# Reading a Binder Surface, One Mutant at a Time

The target is an antibiotic biosynthesis monooxygenase, from a family of small enzymes that oxidize organic molecules.

Target sequence: MTTPLTLIATLVAKAGFEVELEQTLQGLQGPSRSEADCIQYDFHRDAEQARTFHMIEQWRDEAALTAHEATPHFQTALPFIERAAEKLTITKMYRIS

The site is mostly helical. One stretch runs from E20 to S34, with E35 in the loop just after it, and another runs from P72 to R83. Greasy residues such as P31, P79 and F80 sit among polar ones such as Q23, Q26 and T76, with charges at E20, E82 and R83.

The binder is an 80-residue miniprotein that meets this site with three strands and a helix.

Starting binder sequence: MKKIKVEVLDTDEERKAALFLVNVDGKEYHLLAKYKSKDEPKIIDLSQEYLKKYYGIDLSEEEFEELIKKLEEKLKEALQ

Structure prediction before any mutation:
Amino acid sequence: MTTPLTLIATLVAKAGFEVELEQTLQGLQGPSRSEADCIQYDFHRDAEQARTFHMIEQWRDEAALTAHEATPHFQTALPFIERAAEKLTITKMYRIS
Amino acid sequence: MKKIKVEVLDTDEERKAALFLVNVDGKEYHLLAKYKSKDEPKIIDLSQEYLKKYYGIDLSEEEFEELIKKLEEKLKEALQ
Repeated sequence: MTTPLTLIATLVAKAGFEVELEQTLQGLQGPSRSEADCIQYDFHRDAEQARTFHMIEQWRDEAALTAHEATPHFQTALPFIERAAEKLTITKMYRIS
Repeated sequence: MKKIKVEVLDTDEERKAALFLVNVDGKEYHLLAKYKSKDEPKIIDLSQEYLKKYYGIDLSEEEFEELIKKLEEKLKEALQ
């Protein structure tokens, strides 16, 4: 029995790179949602911290996440994320109930 | 025929990647693409099928060729 993998990616933009990071992550949202094994891929601005963003994701399983990381859109976005973000935190979880 | 406008928002020369703002009939898309090299700024990873499937951008062959031409023209300018 396989529970979908939930992932929260939290990114903090470098000062002055908020727009660049936002634009890059917007470029990921559409194509990621179109991946066959993507259940959720929703882009959020943090409610309190102006430079903080969250991507809330669900994948059919870990193999789906691995496939996502190999996509052209993910790979092409990496250099822009690396330049614009000062911090990236990944939290993986499985829903209990 | 759809009206297409293109801007380059960012480039990365090490990984030969570009981020574009593309407007198709008033709708905006943030388009990520790779190119061959600075000296040959040709888009190498987009197709009509990919744009339709992943971006929902449904272009005729003529419109797709126009988009690629505009992306490459703007990319060439940005990389100088």

All structures and binding effects described here come from computation, not from experiment. Each mutant is compared with the template, meaning the best design so far.

## 1. A18V and H30I

Q: Two strand residues change. The binder's A18, on strand 2, makes only marginal contact with the target's T76 and F80. H30, on strand 3, lies against Q23 and Q26. What happens when A18 becomes valine and H30 becomes isoleucine?

A: Predicted binding is improved, and this mutant becomes the template. I30 now rests on Q23 and G27, while V18 touches no more than A18 did. Nearby, L32 gains H73, but L9 and L19 let go of Q23. A greasy side chain at 30 probably suits this patch better than a polar ring, though the two substitutions are not separated.

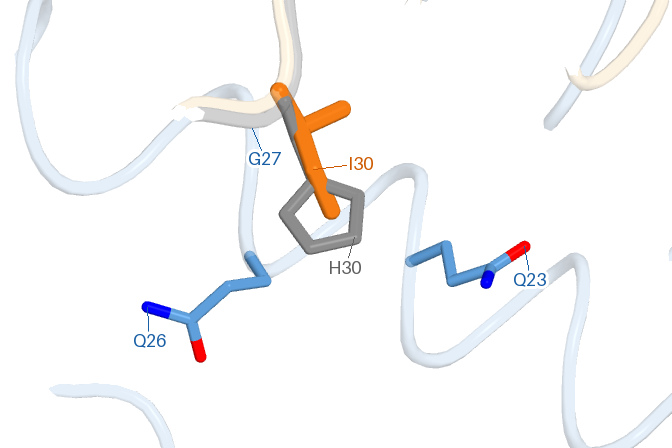
Close-up of H30I near Q23, Q26 and G27, with the old side chain in gray, the new one in orange and the target's residues in blue. In every panel, a dashed line is a polar contact in that particular model; the text goes by what most predictions agree on, which may be fewer bonds.

## 2. L32A

Q: L32 sits on strand 3 and reaches L28, H73, T76, A77 and F80 on the target. What if it is cut back to alanine?

A: The substitution is predicted to be advantageous, and the template now carries A32. Only the contact with T76 remains, and K53's backbone hydrogen bond to S34 disappears. Fewer contacts, yet a better prediction: perhaps leucine is simply too bulky for this spot.

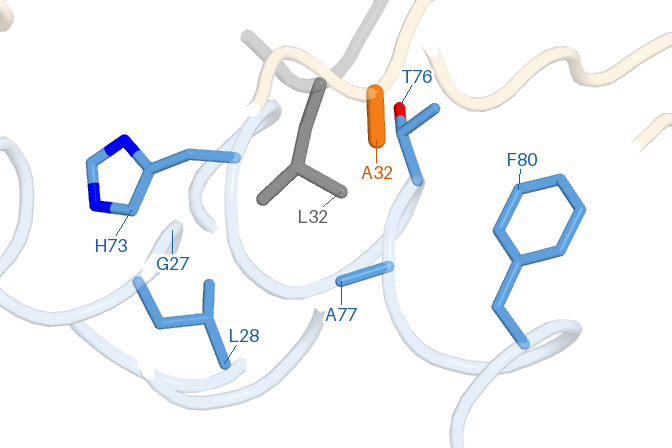
Close-up of L32A beside G27, L28, H73, T76, A77 and F80.

## 3. A17F, I30P and Y50E

Q: A17, on strand 2, packs against F80. I30 covers Q23 and G27. Y50, on the helix, leans on P72, and its side chain hydrogen-bonds to both the backbone and the side chain of H73. How does the template take phenylalanine, proline and glutamate at these positions?

A: Badly: a large predicted loss, so the template stays as it is. F17 adds T76 and P79 to its contacts, and P30 adds Q26, but E50 has no lasting contact with the target. Losing the tyrosine's links to P72 and H73 is a likely part of the cost, although the three substitutions cannot be told apart.

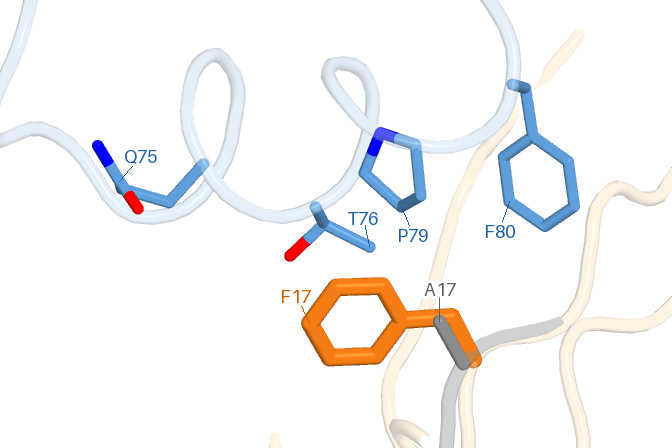
Close-up of A17F near Q75, T76, P79 and F80.

## 4. K34S, K53T and Y55L

Q: K34, on strand 3, makes slight contact with T76, and K53, on the helix, with S34. Y55, also on the helix, rests on P31. Can serine, threonine and leucine replace them?

A: Predicted binding is greatly reduced, and the template is kept. The replacements still reach the same target residues, L55 included. What goes missing is next door, where Y50 loses P72 and its hydrogen bond to the backbone of H73. Leucine lacks tyrosine's aromatic ring, which may matter beside a proline, but this trio does not prove it.

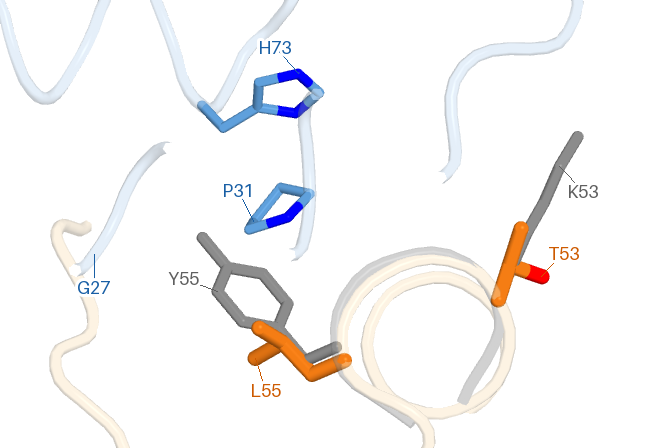
Close-up of Y55L and K53T near G27, P31 and H73.

## 5. L9N, I30S and Y55D

Q: L9, on strand 1, only grazes Q23, I30 packs on Q23 and G27, and Y55 covers P31. Asparagine, serine and aspartate are all more polar. Do they suit a site with so many glutamines?

A: Together they are predicted to be strongly damaging, and the template does not change. N9 does hydrogen-bond to Q23, and the side chain of S30 does so to that residue's backbone. But S30 gives up G27, D55 hardly reaches P31, and Y50 again loses P72 and the backbone of H73. The new hydrogen bonds probably do not repay the lost greasy surface.

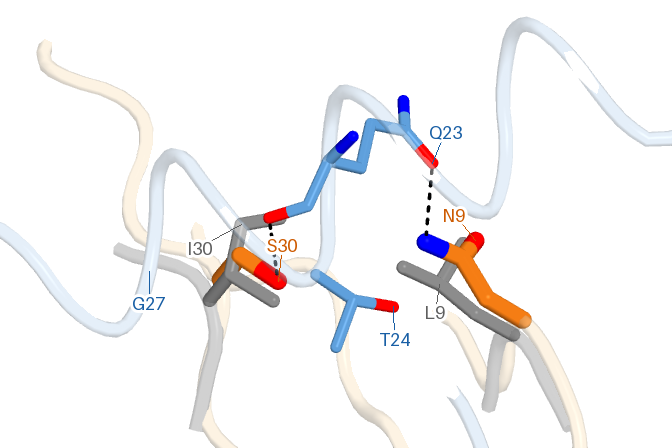
Close-up of I30S and L9N near Q23, T24 and G27.

## 6. D10Q, I30A and K34E

Q: D10, on strand 1, forms a salt bridge with R83 and packs on F80 and E20, although E20 carries the same negative charge. I30 holds Q23 and G27, and K34 lightly touches T76. What do glutamine, alanine and glutamate do here?

A: This is another large predicted loss, and the template stands. Q10 still packs on E20, F80 and R83, but being uncharged it cannot keep the salt bridge. A30 retains Q23 and loses G27, while E34 touches T76 as slightly as before. Lost charge pairing and a smaller side chain at 30 may both contribute, in unknown shares.

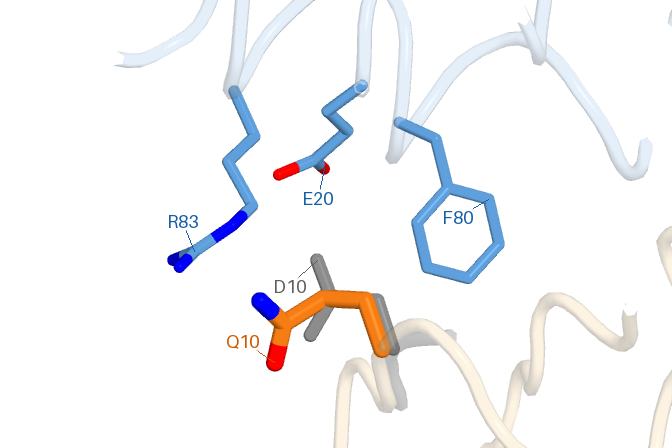
Close-up of D10Q near E20, F80 and R83.

## 7. L19M

Q: L19, on strand 2, packs on F80. Methionine is also greasy, but longer and more flexible. Does the swap matter?

A: Predicted binding is reduced, so L19 remains in the template. Yet M19 keeps F80 and adds Q23 and T24, L9 picks up Q23, and I30 picks up Q26. The one loss is D10's packing on E20. These contacts do not explain the result.

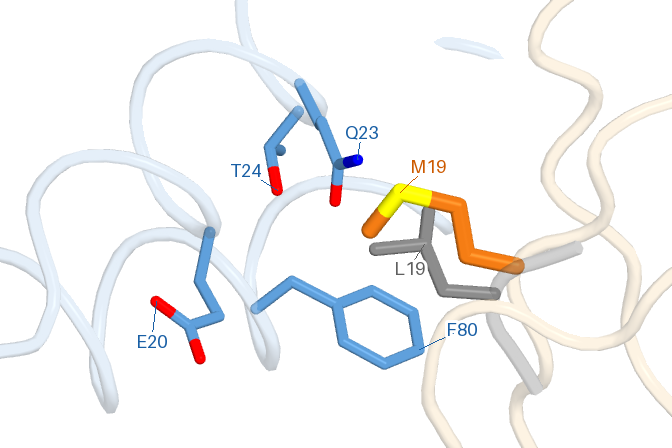
Close-up of L19M near E20, Q23, T24 and F80.

## 8. L9F and Y54K

Q: L9 grazes Q23. Y54, on the helix, is far busier: it packs on P31, S34, E35 and H73, and its backbone hydrogen-bonds to S34. What follows when phenylalanine and lysine take their places?

A: The pair is predicted to be severely damaging, and the template is retained. The model does not settle on a trustworthy placement for this mutant, so its new contacts cannot be read. Replacing a broad aromatic ring with a charged, flexible chain is a plausible cause, but L9F may share the blame.

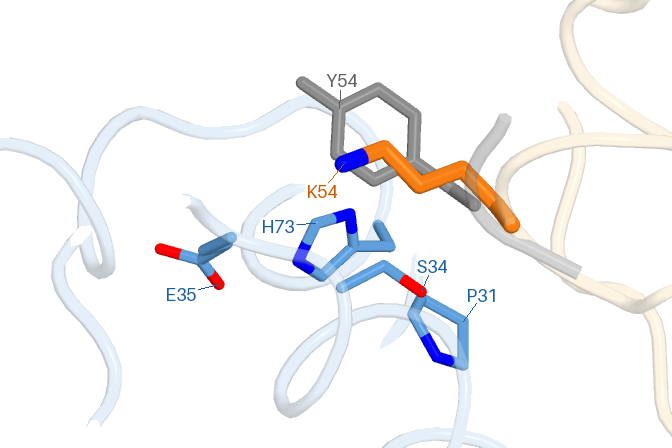
Close-up of Y54K near P31, S34, E35 and H73.

## 9. D10E, A17Y and I30T

Q: D10 pairs with R83 close to E20, A17 packs on F80, and I30 lies on Q23 and G27. Glutamate keeps the charge at 10, tyrosine adds bulk at 17, and threonine brings a hydroxyl to 30. Does the combination hold?

A: A large predicted loss follows, leaving the template untouched. Here too the modelled placement is too uncertain to interpret. Extra bulk at 17 or extra polarity at 30 could be at fault, and nothing here separates them.

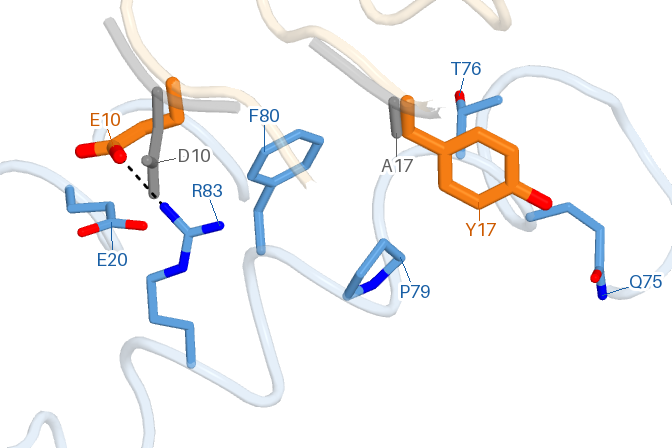
Close-up of D10E and A17Y near E20, Q75, T76, P79, F80 and R83.

## 10. T11D, A32S and K53L

Q: T11, on strand 1, meets R83 through a backbone hydrogen bond. A32 packs on T76, and K53 makes faint contact with S34. What do aspartate, serine and leucine change?

A: Predicted binding is reduced, and the template carries on. D11 keeps the backbone bond, S32 gains a hydrogen bond to T76, and L53 touches S34 no more than lysine did. Elsewhere, D10 stops packing on E20. The contacts give no clear reason for the drop.

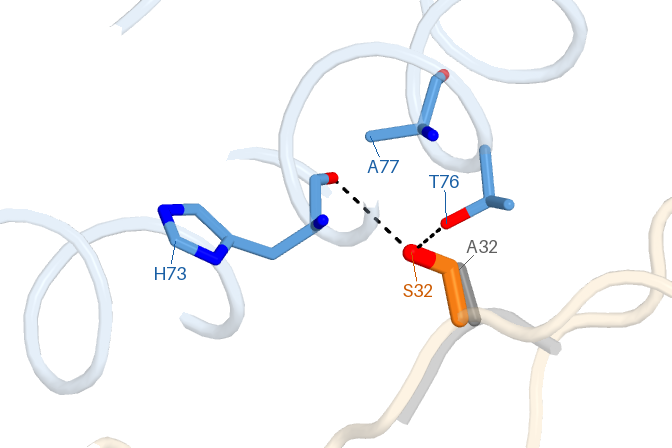
Close-up of A32S near H73, T76 and A77.

## 11. Y54H

Q: Y54 returns, this time alone. It packs on P31, S34, E35 and H73, with a backbone hydrogen bond to S34. Is histidine, a smaller and more polar ring, enough?

A: The prediction says no, by a wide margin, and Y54 stays in the template. H54 still packs on P31 and its side chain hydrogen-bonds to S34, but E35, H73 and the backbone bond are gone. Y50 also loses P72. The smaller ring probably covers too little of the surface.

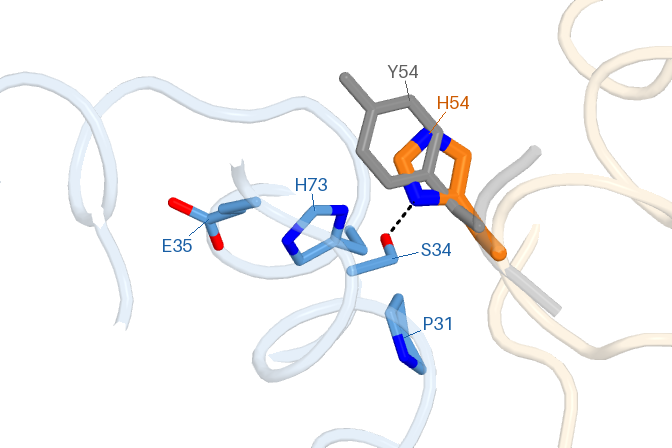
Close-up of Y54H near P31, S34, E35 and H73.

## 12. D10F, T11Y and L19M

Q: D10 has its salt bridge with R83 and its uneasy neighbor E20, and also packs on F80. T11 offers R83 a backbone hydrogen bond, and L19 packs on F80. What if they become phenylalanine, tyrosine and methionine?

A: Predicted binding is improved, and all three substitutions enter the template. F10 packs on E20, Q23 and F80, Y11 keeps the backbone bond, and M19 stays on F80. L9 gains Q23 and I30 gains Q26, whereas D12 loses P79 and a salt bridge with R83. An aromatic ring at 10 can meet F80 without repelling E20, which may outweigh the lost charge pairing. Still, the gain belongs to the trio.

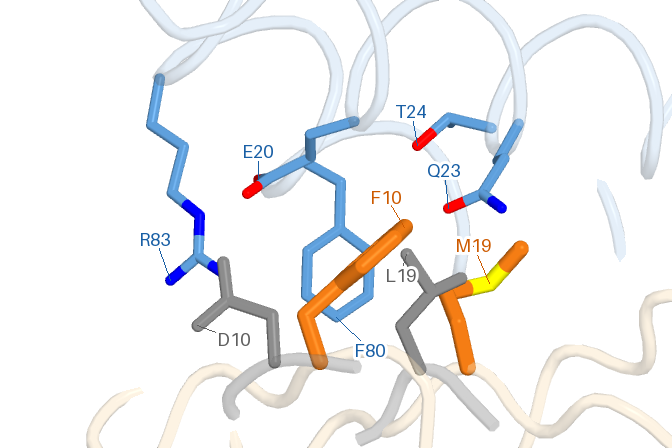
Close-up of D10F and L19M near E20, Q23, T24, F80 and R83.

## 13. Y55F

Q: Y55 rests on P31. Phenylalanine keeps the ring and drops only the hydroxyl. Is the ring sufficient?

A: The substitution is predicted to be damaging, so the template keeps Y55. F55 still packs on P31, and M19 even adds T24. The hydroxyl seems to matter, but the contacts do not show how.

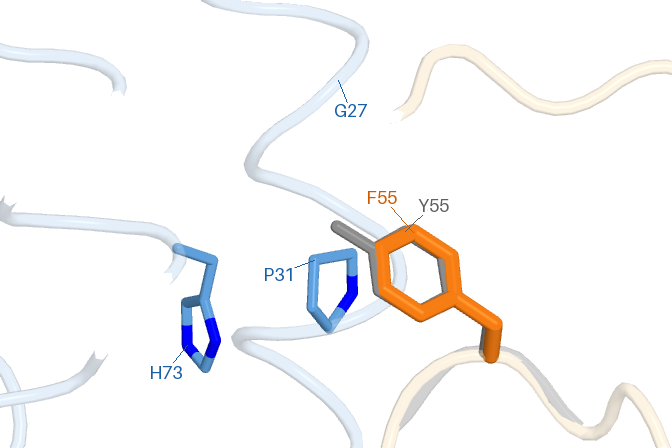
Close-up of Y55F near G27, P31 and H73.

## 14. A32K

Q: A32 packs on T76 and nothing else. Could a long, charged lysine find more to hold?

A: It does find more, yet predicted binding is greatly reduced and A32 stays. K32 packs on T24, T76, A77 and F80, and its side chain hydrogen-bonds to the backbone of T24. Meanwhile L9 and F10 lose Q23, and D12 loses F80. A long charged chain is probably costly to fit against this partly greasy surface.

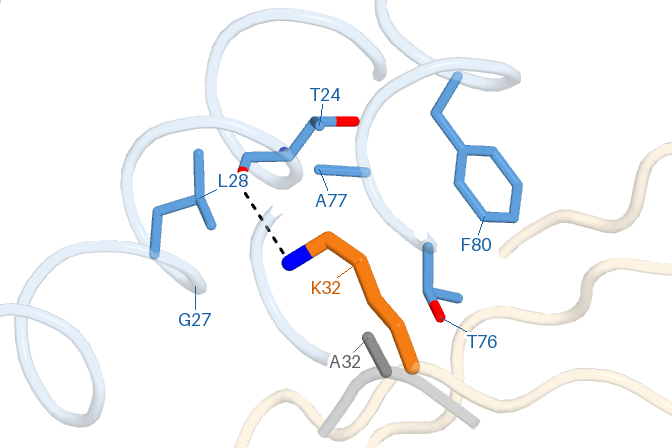
Close-up of A32K near T24, G27, L28, T76, A77 and F80.

## 15. P41V

Q: P41 lies in a loop and has no lasting contact with the target. Does valine there make a difference?

A: Predicted binding is unchanged, and the template keeps proline. V41 does not meet the target either, which fits a position away from the interface.

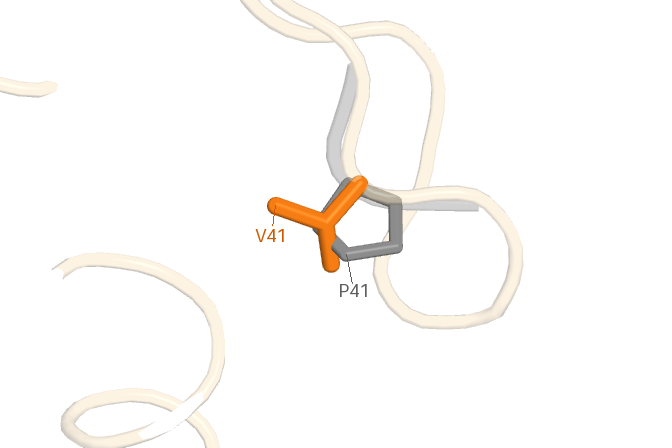
Close-up of P41V, where no target residue is close enough to be drawn.

## 16. M19V, K34Y and Y50V

Q: M19 packs on F80 and K34 on T76. Y50 leans on P72 and hydrogen-bonds to the side chain and backbone of H73. How do valine, tyrosine and valine compare?

A: Together they bring a large predicted loss, and the template survives. The model gives no reliable placement, so new contacts stay unknown. Valine cannot form the side-chain hydrogen bonds that Y50 makes, which is a reasonable suspect among the three.

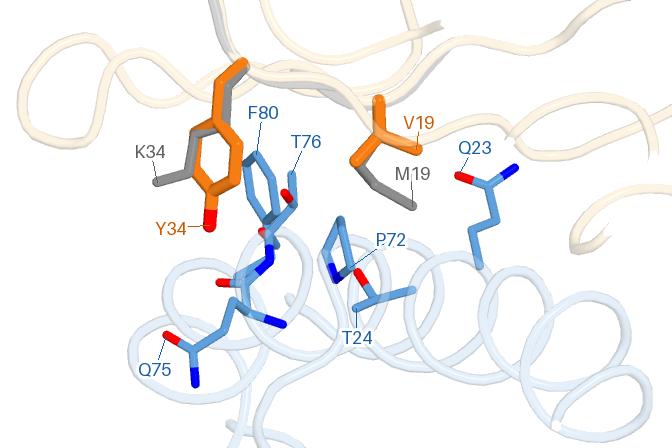
Close-up of M19V and K34Y, with the mutant laid onto the earlier design's pose, near Q23, T24, P72, Q75, T76 and F80.

## The final design

The best design overall is the mutant that brought in D10F, T11Y and L19M, on top of A18V, H30I and L32A. Its predicted binding is far better than the starting binder's.

Final binder sequence: MKKIKVEVLFYDEERKAVMFLVNVDGKEYILAAKYKSKDEPKIIDLSQEYLKKYYGIDLSEEEFEELIKKLEEKLKEALQ

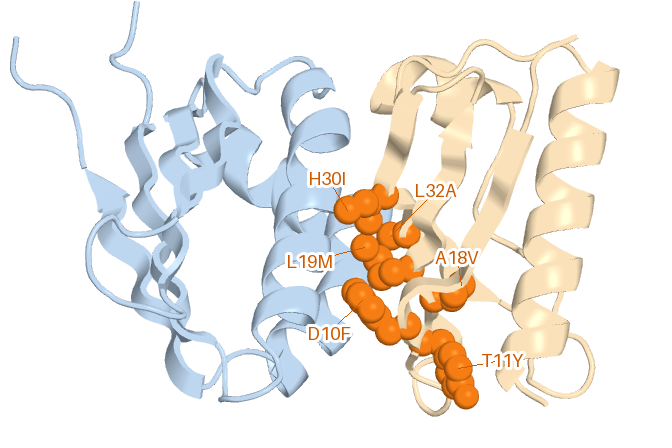
The whole final complex, with the target in pale blue, the binder in pale orange and the side chains that differ from the start as orange spheres.

## What this target wants from a binder

The predictions favor a helix that presents tyrosines. Y54 has the firmest case, since histidine alone is heavily penalized. Y55 should keep its hydroxyl as well as its ring, because phenylalanine alone does worse. Y50, with its hydrogen bonds to H73, looks important too, but its replacements were tried only in company.

On the strands, position 32 wants a small side chain: alanine beats both leucine and lysine, and serine is unresolved. Position 30 seems to want isoleucine against Q23 and G27, as every mutant that replaces it falls far behind, always alongside other substitutions. Phenylalanine at 10 is favored together with Y11 and M19. Methionine at 19 depends on its surroundings, being unfavorable alone beside D10 yet part of the winning trio.

What to avoid is a long charged chain at 32, a shrunken or charged replacement at 54 and, more tentatively, large rings at 17 or polar side chains at 30. The broadest lesson is that more contacts do not guarantee a better prediction: A32 touches less than leucine or lysine and is still preferred.